User: The target is the DUF2599 domain-containing protein from Catenibacterium, possibly one domain of it.

Target sequence: MDMLKASIKTYTYNEYFKSVKWITRKGVVSLSITPTSKLYGRTYNNANVLAVHAATAWSLLYKKHKSSSKWKNTASLEAQFNCHVIFAGPNKTPWNIEPHRTETNWAIVVKNFCNP

Starting nanobody, numbered sequentially along the chain: QVQLVESGGGSVQAGGSLRLSCAASGNIFRVNVMGWFRQGPGKEREGVASIITAVDITYYTDSVKGRFTISQDNAKNTIYLQMNSLKPEDTAMYFCAGAQYLHRDQLAVENYDYWGRGTQVTVSS

Predicted complex (target, then binder):
């Protein structure tokens, strides 16, 4: 167990997410996520702390939205979500994750700007 | 809070090689992308090469492809630029830069948050 992880206060769904909604743009379905600053890397001084918040927020997002008929390809959506947390941050909100995408390889997801 | 220190600049004849280094220190958690930029006499600063450090993905401007190689030593928080087959037009002040977030153009000056003071490279004909 990561000792730093054990001491980190985590937050609720509404404390991580300002808005989460399904949108369609040019025939492409996305889950459009507007995070709060609790999901920005800039809020924390430690990558392990950010990783704990990202994992917690992902679990909350998954639990709330997984039963939607639009939800597909969970592993790819998780990679897309984590990529936005680390590499998009506040610069490109909302974060759009796209169920039609199947790619799960981290380097490929990052290379394609979190939407492989 | 992030310091970038370049080294390895100097004077060489055309066809020669140089290797630049850039060490990052301070709040390095905020440095996910690093790159090399250059500014020649009377010219604007331009991107040369960049690297997404966690995944070792590299980008190069067309004029240096096949001649320059960006690389890293993650244990030392250091990137390198191996410059081979140098030409007089490669003469410039070379700057190390860092950024937290990824942008579509990894060679655009405006997308980088942290900058070193630069190291001079002079290539004589």
């Amino acid at each position: 167990m990561d000792m730093l992880k054990a001491s980190i206060k985590t937050y609720t769904y509404n404390e991580y997410f300002k808005s989460v909604k399904w949108i369609t743009r040019k025939g492409v379905v996305s889950l459009s996520i507007t995070p709060t600053s609790k999901l920005y890397g800039r809020t924390y001084n430690n990558a392990n702390v950010l990783a704990v918040h990202a994992a917690t927020a992902w679990s909350l997002l998954y639990k709330k939205h997984k039963s939607s008929s639009k939800w597909k390809n969970t592993a790819s959506l998780e990679a897309q979500f984590n990529c936005h947390v680390i590499f998009a941050g506040p610069n490109k909100t909302p974060w759009n994750i796209e169920p039609h995408r199947t790619e799960t390889n981290w380097a490929i997801v990052v290379k394609n700007f979190c939407n492989p | 809070q992030v310091q970038l220190v370049e080294s390895g600049g100097g004077s060489v004849q055309a066809g020669g090689s140089l290797r630049l280094s850039c060490a990052a220190s301070g709040n390095i958690f905020r440095v996910n992308v690093m790159g090399w930029f250059r500014q020649g006499p009377g010219k604007e600063r331009e991107g040369v090469a960049s690297i997404i450090t966690a995944v070792d993905i590299t980008y190069y401007t067309d004029s240096v492809k096949g001649r320059f190689t960006i690389s890293q030593d993650n244990a030392k928080n250091t990137i390198y630029l191996q410059m081979n087959s140098l030409k007089p037009e490669d003469t410039a002040m070379y700057f190390c830069a860092g950024a937290q977030y990824l942008h579509r153009d990894q060679l655009a000056v405006e997308n980088y948050d942290y900058w070193g003071r630069g190291t001079q490279v002079t290539v004589s004909s």

Expert: Every structure and binding outcome here comes from computation, not measurement.

User: In the first round, is predicted binding preserved, improved or reduced following F29P+L102N?

Expert: Sharply reduced, with no reliable pose. In the parent, CDR1's Phe29 lies against the target's Gly41, Asn45, Asn46, Ala47 and Leu50. CDR3's Leu102 touches target Phe87 and Phe113 and forms a backbone hydrogen bond with Phe87. Both mutations remove hydrophobic surface, so either could be responsible.

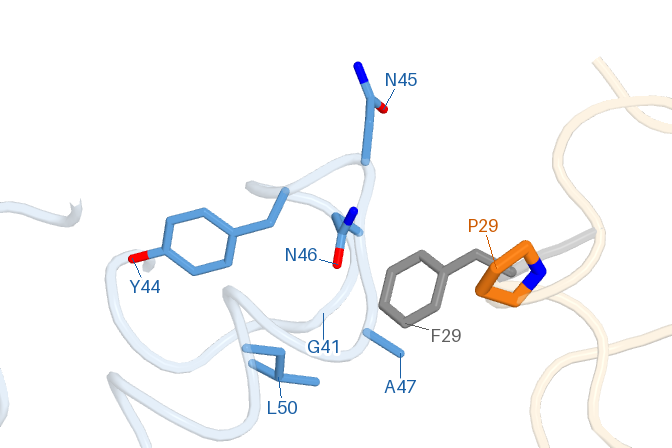
F29P on the parent's pose near target Gly41, Asn45 and Leu50, with the old side chain gray, the new one orange and target residues blue. Throughout, dashed lines are the polar contacts of just the one model drawn; the description keeps to bonds found in a majority of the models.

User: True or false: I57P+L102G would boost predicted affinity.

Expert: False; it falls steeply, and the placement becomes uncertain. The parent's Ile57, in CDR2, rests on Ala107 and Lys111 of a target helix. Proline may distort that loop, while glycine removes the side chain that meets the target's two phenylalanines.

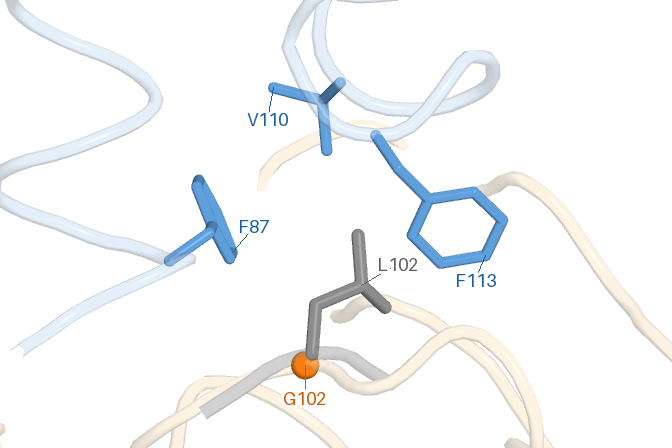
L102G beside target Phe87, Val110 and Phe113.

User: Would N27D+I52G be a stronger or a weaker candidate?

Expert: Much weaker, the prediction suggests, again without a dependable pose. The binder's Asn27 only grazes target Asn45, whereas its Ile52 sits against target Phe87 and Val110. A cavity left by glycine is the likelier cause, though the added charge is not tested separately.

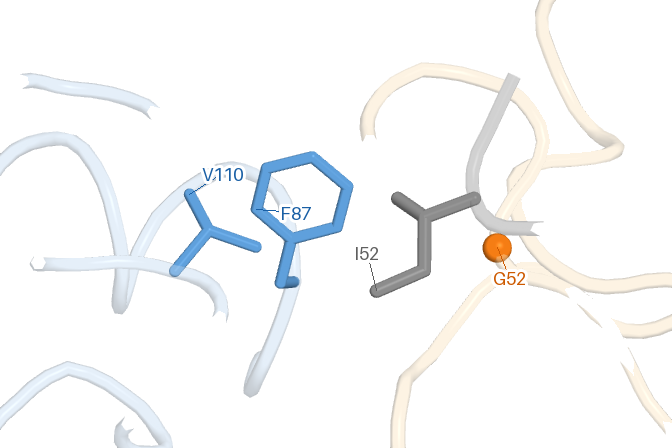
I52G beside target Phe87 and Val110.

User: How does predicted binding fare with F29L+Y101L?

Expert: It is greatly reduced, and no convincing complex emerges. The parent's Tyr101, in CDR3, spans the target from Ile86 to Pro90, and Phe29 covers the patch around Asn45. Leucine keeps both positions hydrophobic but probably cannot supply the broad face of a ring in at least one of them.

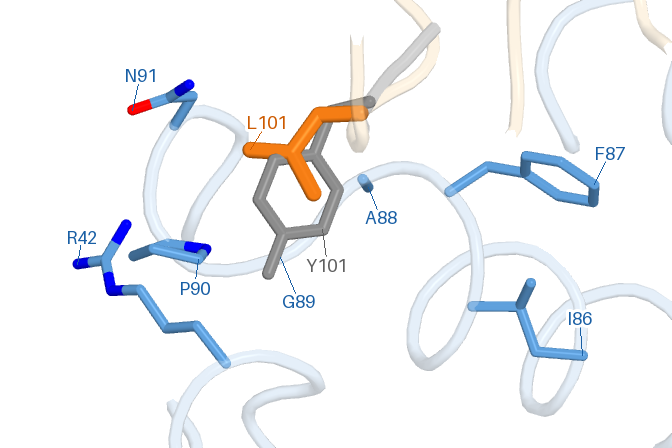
Y101L along the target stretch from Ile86 to Asn91.

User: True or false: A54S would raise predicted affinity.

Expert: True, it goes up, and this variant becomes the parent. Ala54 in CDR2 has no lasting target contact, while serine just brushes target Phe87. The binder's Val55 also loses its contact with target Val110, so the contacts don't really explain the gain.

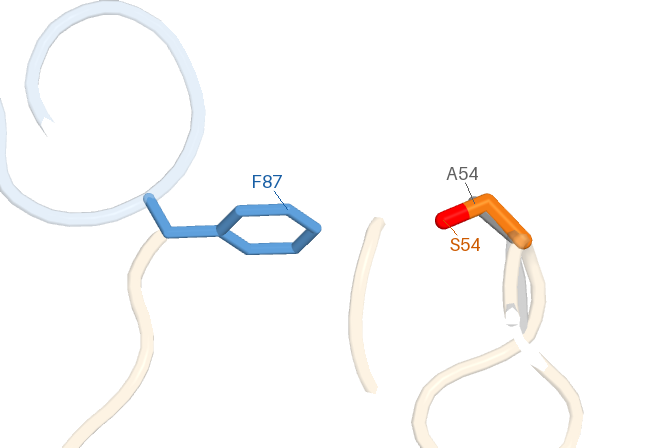
A54S near target Phe87.

User: Does S54W make a stronger or a weaker candidate?

Expert: Far weaker, by the prediction. Tryptophan gives up serine's light touch on target Phe87 and finds no steady partner. The binder's Phe29 also loses target Leu50, and its Leu102 loses target Val110. Since alanine and serine both fit, the large ring may be disturbing how the loops sit.

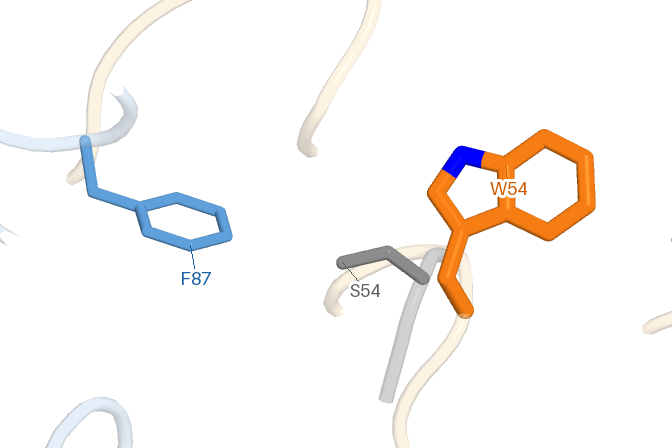
S54W near target Phe87.

User: Is predicted binding preserved, improved or reduced following F29Y+H103R?

Expert: Improved, and both mutations carry forward. Tyr29 keeps most of phenylalanine's contacts, exchanges target Leu50 for Tyr44, and hydrogen-bonds to the backbone of target Gly41. In CDR3, His103 only skims target Asn91 and Phe113, whereas arginine hydrogen-bonds to the target backbone at Phe87 and Ala88. It also lies against target Lys92, despite their shared positive charge. The new bonds may help, but this round cannot divide the credit.

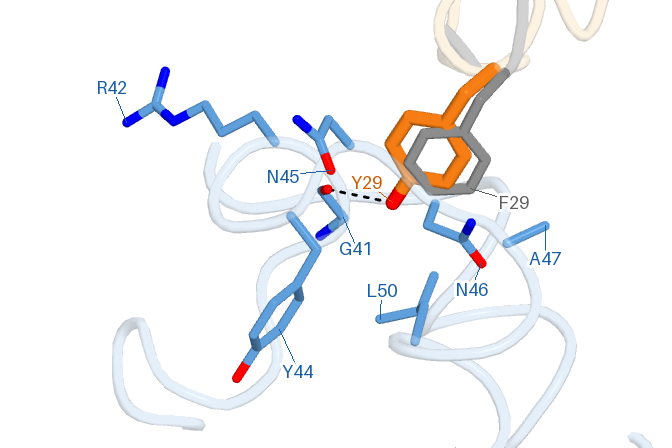
F29Y among target Gly41, Tyr44, Asn45, Asn46 and Ala47.

User: True or false: I52V+Q106T would boost predicted affinity.

Expert: True, it rises, giving a new parent. The shorter Val52 keeps target Phe87 but releases Val110. The binder's Val55 and Ile57 now reach that valine, while Leu102 loses it. In CDR3, Thr106 meets target Phe113, where glutamine had no stable contact. The pair seems to refit the binder around this hydrophobic patch, with neither mutation isolated.

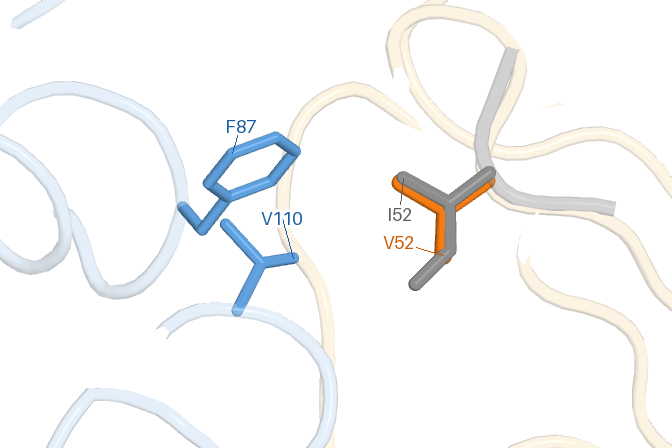
I52V beside target Phe87 and Val110.

User: Would Y29G be a stronger or a weaker candidate?

Expert: Weaker, in the model. Glycine loses all of tyrosine's contacts, including the bond to target Gly41. Two more hydrogen bonds disappear, from binder Arg30 to the backbone of target Tyr44 and from binder Tyr101 to that of target Arg42. The ring apparently steadies its neighbors on this part of the target.

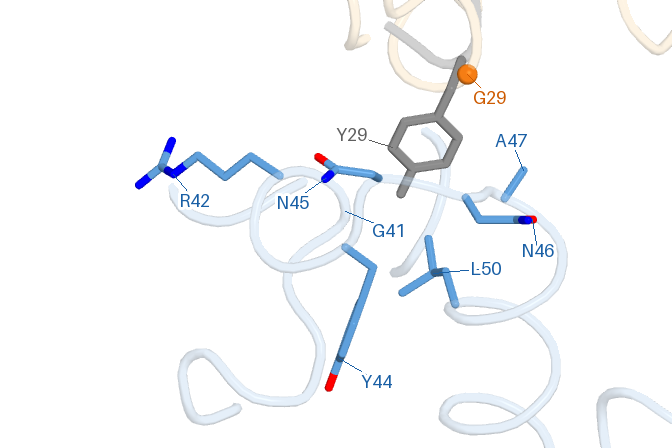
Y29G facing target Gly41 and the stretch from Tyr44 to Ala47.

User: What happens to predicted binding after N32Y?

Expert: It drops sharply. Asn32 in CDR1 rests against target Phe87, and tyrosine extends that contact to Ile86. However, the binder's Tyr29 loses its hold on target Gly41 and Asn46, hydrogen bond included. The extra bulk probably pushes CDR1 out of position, costing more than it adds.

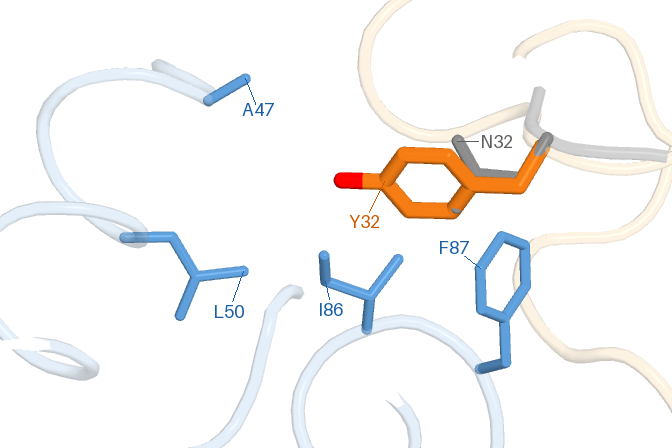
N32Y near target Ile86 and Phe87.

User: True or false: Y29N+R103F would increase predicted affinity.

Expert: False; it falls a long way, and the binder shifts on the target. Neither new residue holds a steady contact, so the bonds from Tyr29 and Arg103 to the target backbone are gone. Binder Arg30 also leaves target Arg42 and Tyr44, and binder Tyr101 loses its bond to Arg42. This resembles the damage from Y29G, hinting that the missing ring matters.

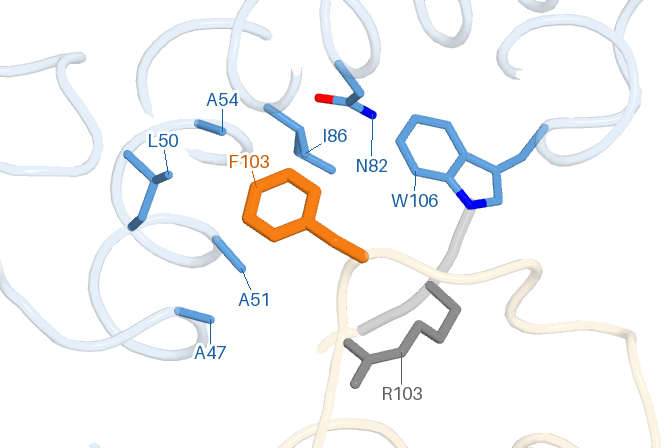
R103F with the parent laid onto the variant's pose, showing target Leu50, Asn82, Ile86 and Trp106.

User: Is R104Y a stronger or a weaker candidate?

Expert: Weaker, according to the prediction. Arg104 in CDR3 lies against target Phe113, and tyrosine does too. Pairing aromatic rings might sound attractive, but arginine can also stack on a ring through a cation–π interaction. That may be what is lost, though the contacts alone show no reason.

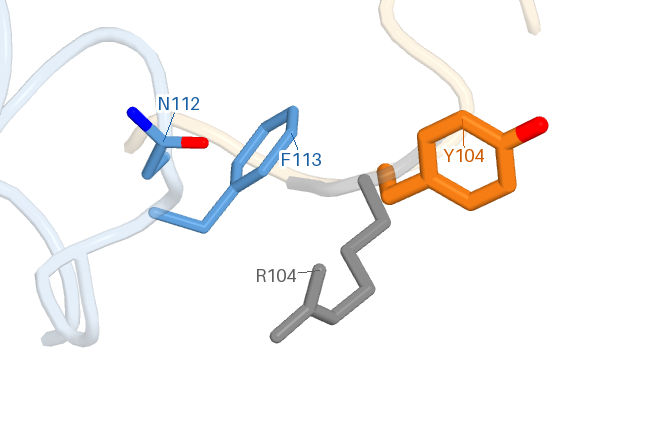
R104Y beside target Asn112 and Phe113.

User: Is predicted binding preserved, improved or reduced following Y29W+R103K?

Expert: Reduced. Trp29 still covers target Tyr44 through Ala47, but loses Gly41 and bonds to the backbone of Asn45 instead. Lys103 barely reaches target Phe113 and makes neither of arginine's backbone bonds. Binder Tyr101 also loses its bond to target Arg42, as in the other replacements of Tyr29. Tryptophan may fit less well, but lysine could contribute.

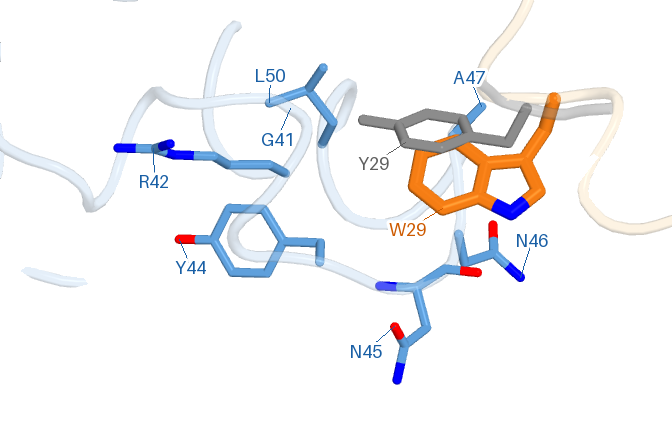
Y29W among target Gly41, Tyr44, Asn45, Asn46 and Ala47.

User: True or false: R103F alone would boost predicted affinity.

Expert: False; it stays about level, and the parent keeps arginine. Phenylalanine rests on target Asn91 and gives up the bonds to Phe87 and Ala88. Relief from repulsion by target Lys92 may offset that loss. Arginine's bonds thus look dispensable, which points to Y29N, alone or in combination, as the problem in Y29N+R103F.

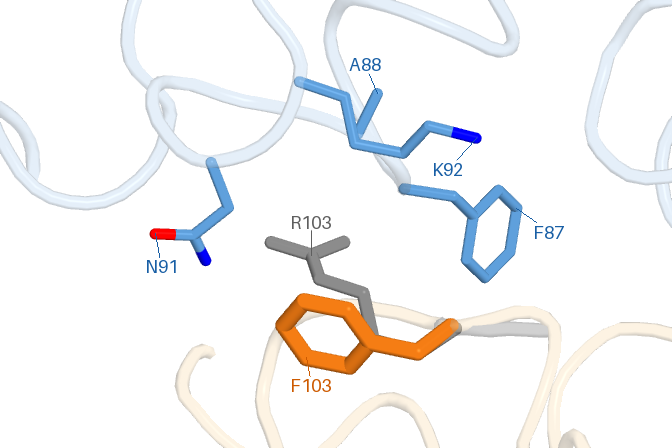
R103F near target Phe87, Ala88, Asn91 and Lys92.

User: Would I57F+L102D be a stronger or a weaker candidate?

Expert: Much weaker, it seems, with no trustworthy pose predicted. Phenylalanine may crowd the target helix where Ile57 meets Ala107, Val110 and Lys111. Aspartate puts a charge where Leu102 lies against target Phe87 and Phe113, which is usually costly. Every replacement of Leu102 so far unsettles the complex, though always alongside another mutation.

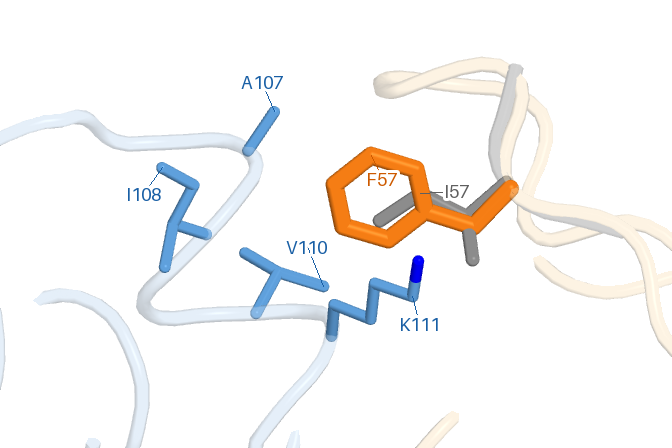
I57F on the parent's pose beside target Ala107, Val110 and Lys111.

User: How does predicted binding respond to Y59R+R104I?

Expert: It is heavily reduced. Tyr59 in CDR2 touches target Phe113, and arginine there makes no lasting contact. Ile104 still reaches Phe113, but binder Thr106 loses it, and binder Tyr101 loses target Ile86. The cluster around Phe113 appears to loosen. As with R104Y, simply keeping a contact at 104 may not be enough.

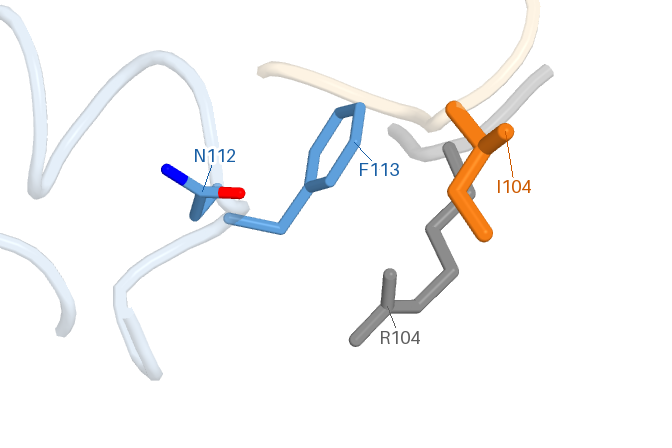
R104I beside target Asn112 and Phe113.

User: True or false: I57L would raise predicted affinity.

Expert: False; it is essentially unchanged, so the parent keeps isoleucine. Leucine holds on to target Val110 and Lys111 and drops only Ala107. This spot seems to accept a similarly sized aliphatic side chain with different branching.

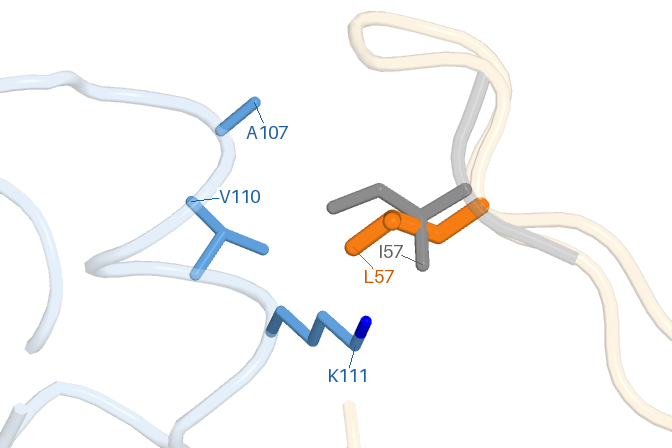
I57L beside target Ala107, Val110 and Lys111.

User: Would R30S be a stronger or a weaker candidate?

Expert: Weaker, the model suggests. Arg30 in CDR1 lies against target Arg42 and hydrogen-bonds to the backbone there and at Tyr44. Serine, probably too short, makes no steady contact. Binder Tyr29 also loses target Gly41 and Tyr44, so the two CDR1 residues appear to support each other.

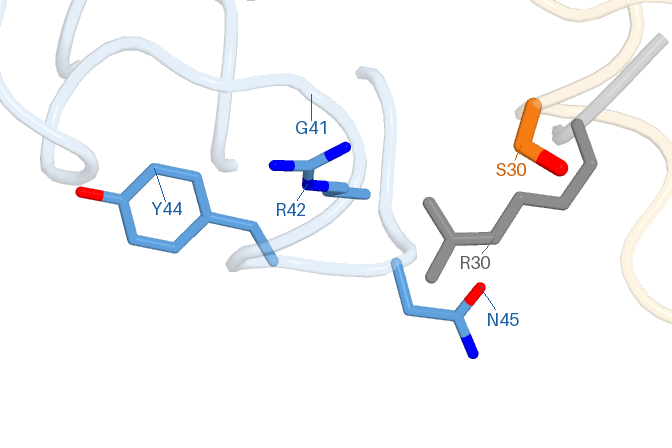
R30S near target Gly41, Arg42, Tyr44 and Asn45.

User: Which design comes out best overall?

Expert: The parent carrying F29Y+I52V+A54S+H103R+Q106T. It is predicted to bind far better than the starting nanobody, with a confidently modelled interface.

Its sequence: QVQLVESGGGSVQAGGSLRLSCAASGNIYRVNVMGWFRQGPGKEREGVASIVTSVDITYYTDSVKGRFTISQDNAKNTIYLQMNSLKPEDTAMYFCAGAQYLRRDTLAVENYDYWGRGTQVTVSS

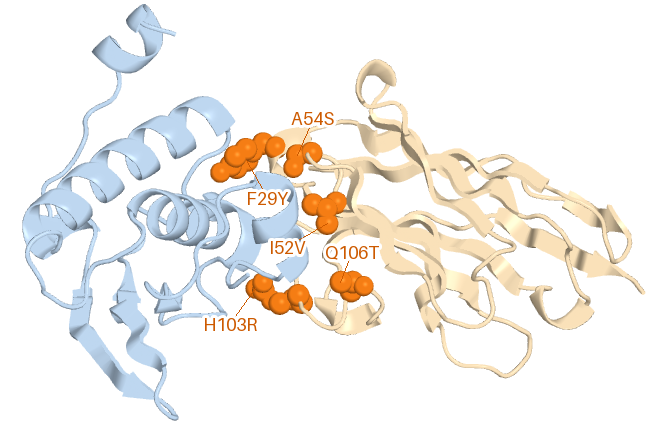
The final complex, with the target pale blue, the binder pale orange and side chains that differ from the start as orange spheres.

User: What does this target want from a binder?

Expert: The predictions favor a grip on two regions. At the target's Gly41 to Ala47, they favor an aromatic ring at binder position 29, tyrosine in the best design, beside Arg30. Both hydrogen-bond to the target backbone.

The other region is the hydrophobic surface formed by target Phe87, Val110 and Phe113. Here the favored binder has medium aliphatic residues at 52, 55, 57 and 102, Tyr101 along the target's Ile86 to Pro90, and Tyr59, Arg104 and Thr106 around Phe113. Much of that evidence comes from paired mutations, so individual roles are less certain. Position 57 accepts isoleucine or leucine, and 103 accepts arginine or phenylalanine.

The predictions argue against large rings at binder positions 32 and 54, short side chains at 29 and 30, and tyrosine at 104. More tentatively, they discourage glycine, proline or polar replacements for the hydrophobic residues that carry the interface.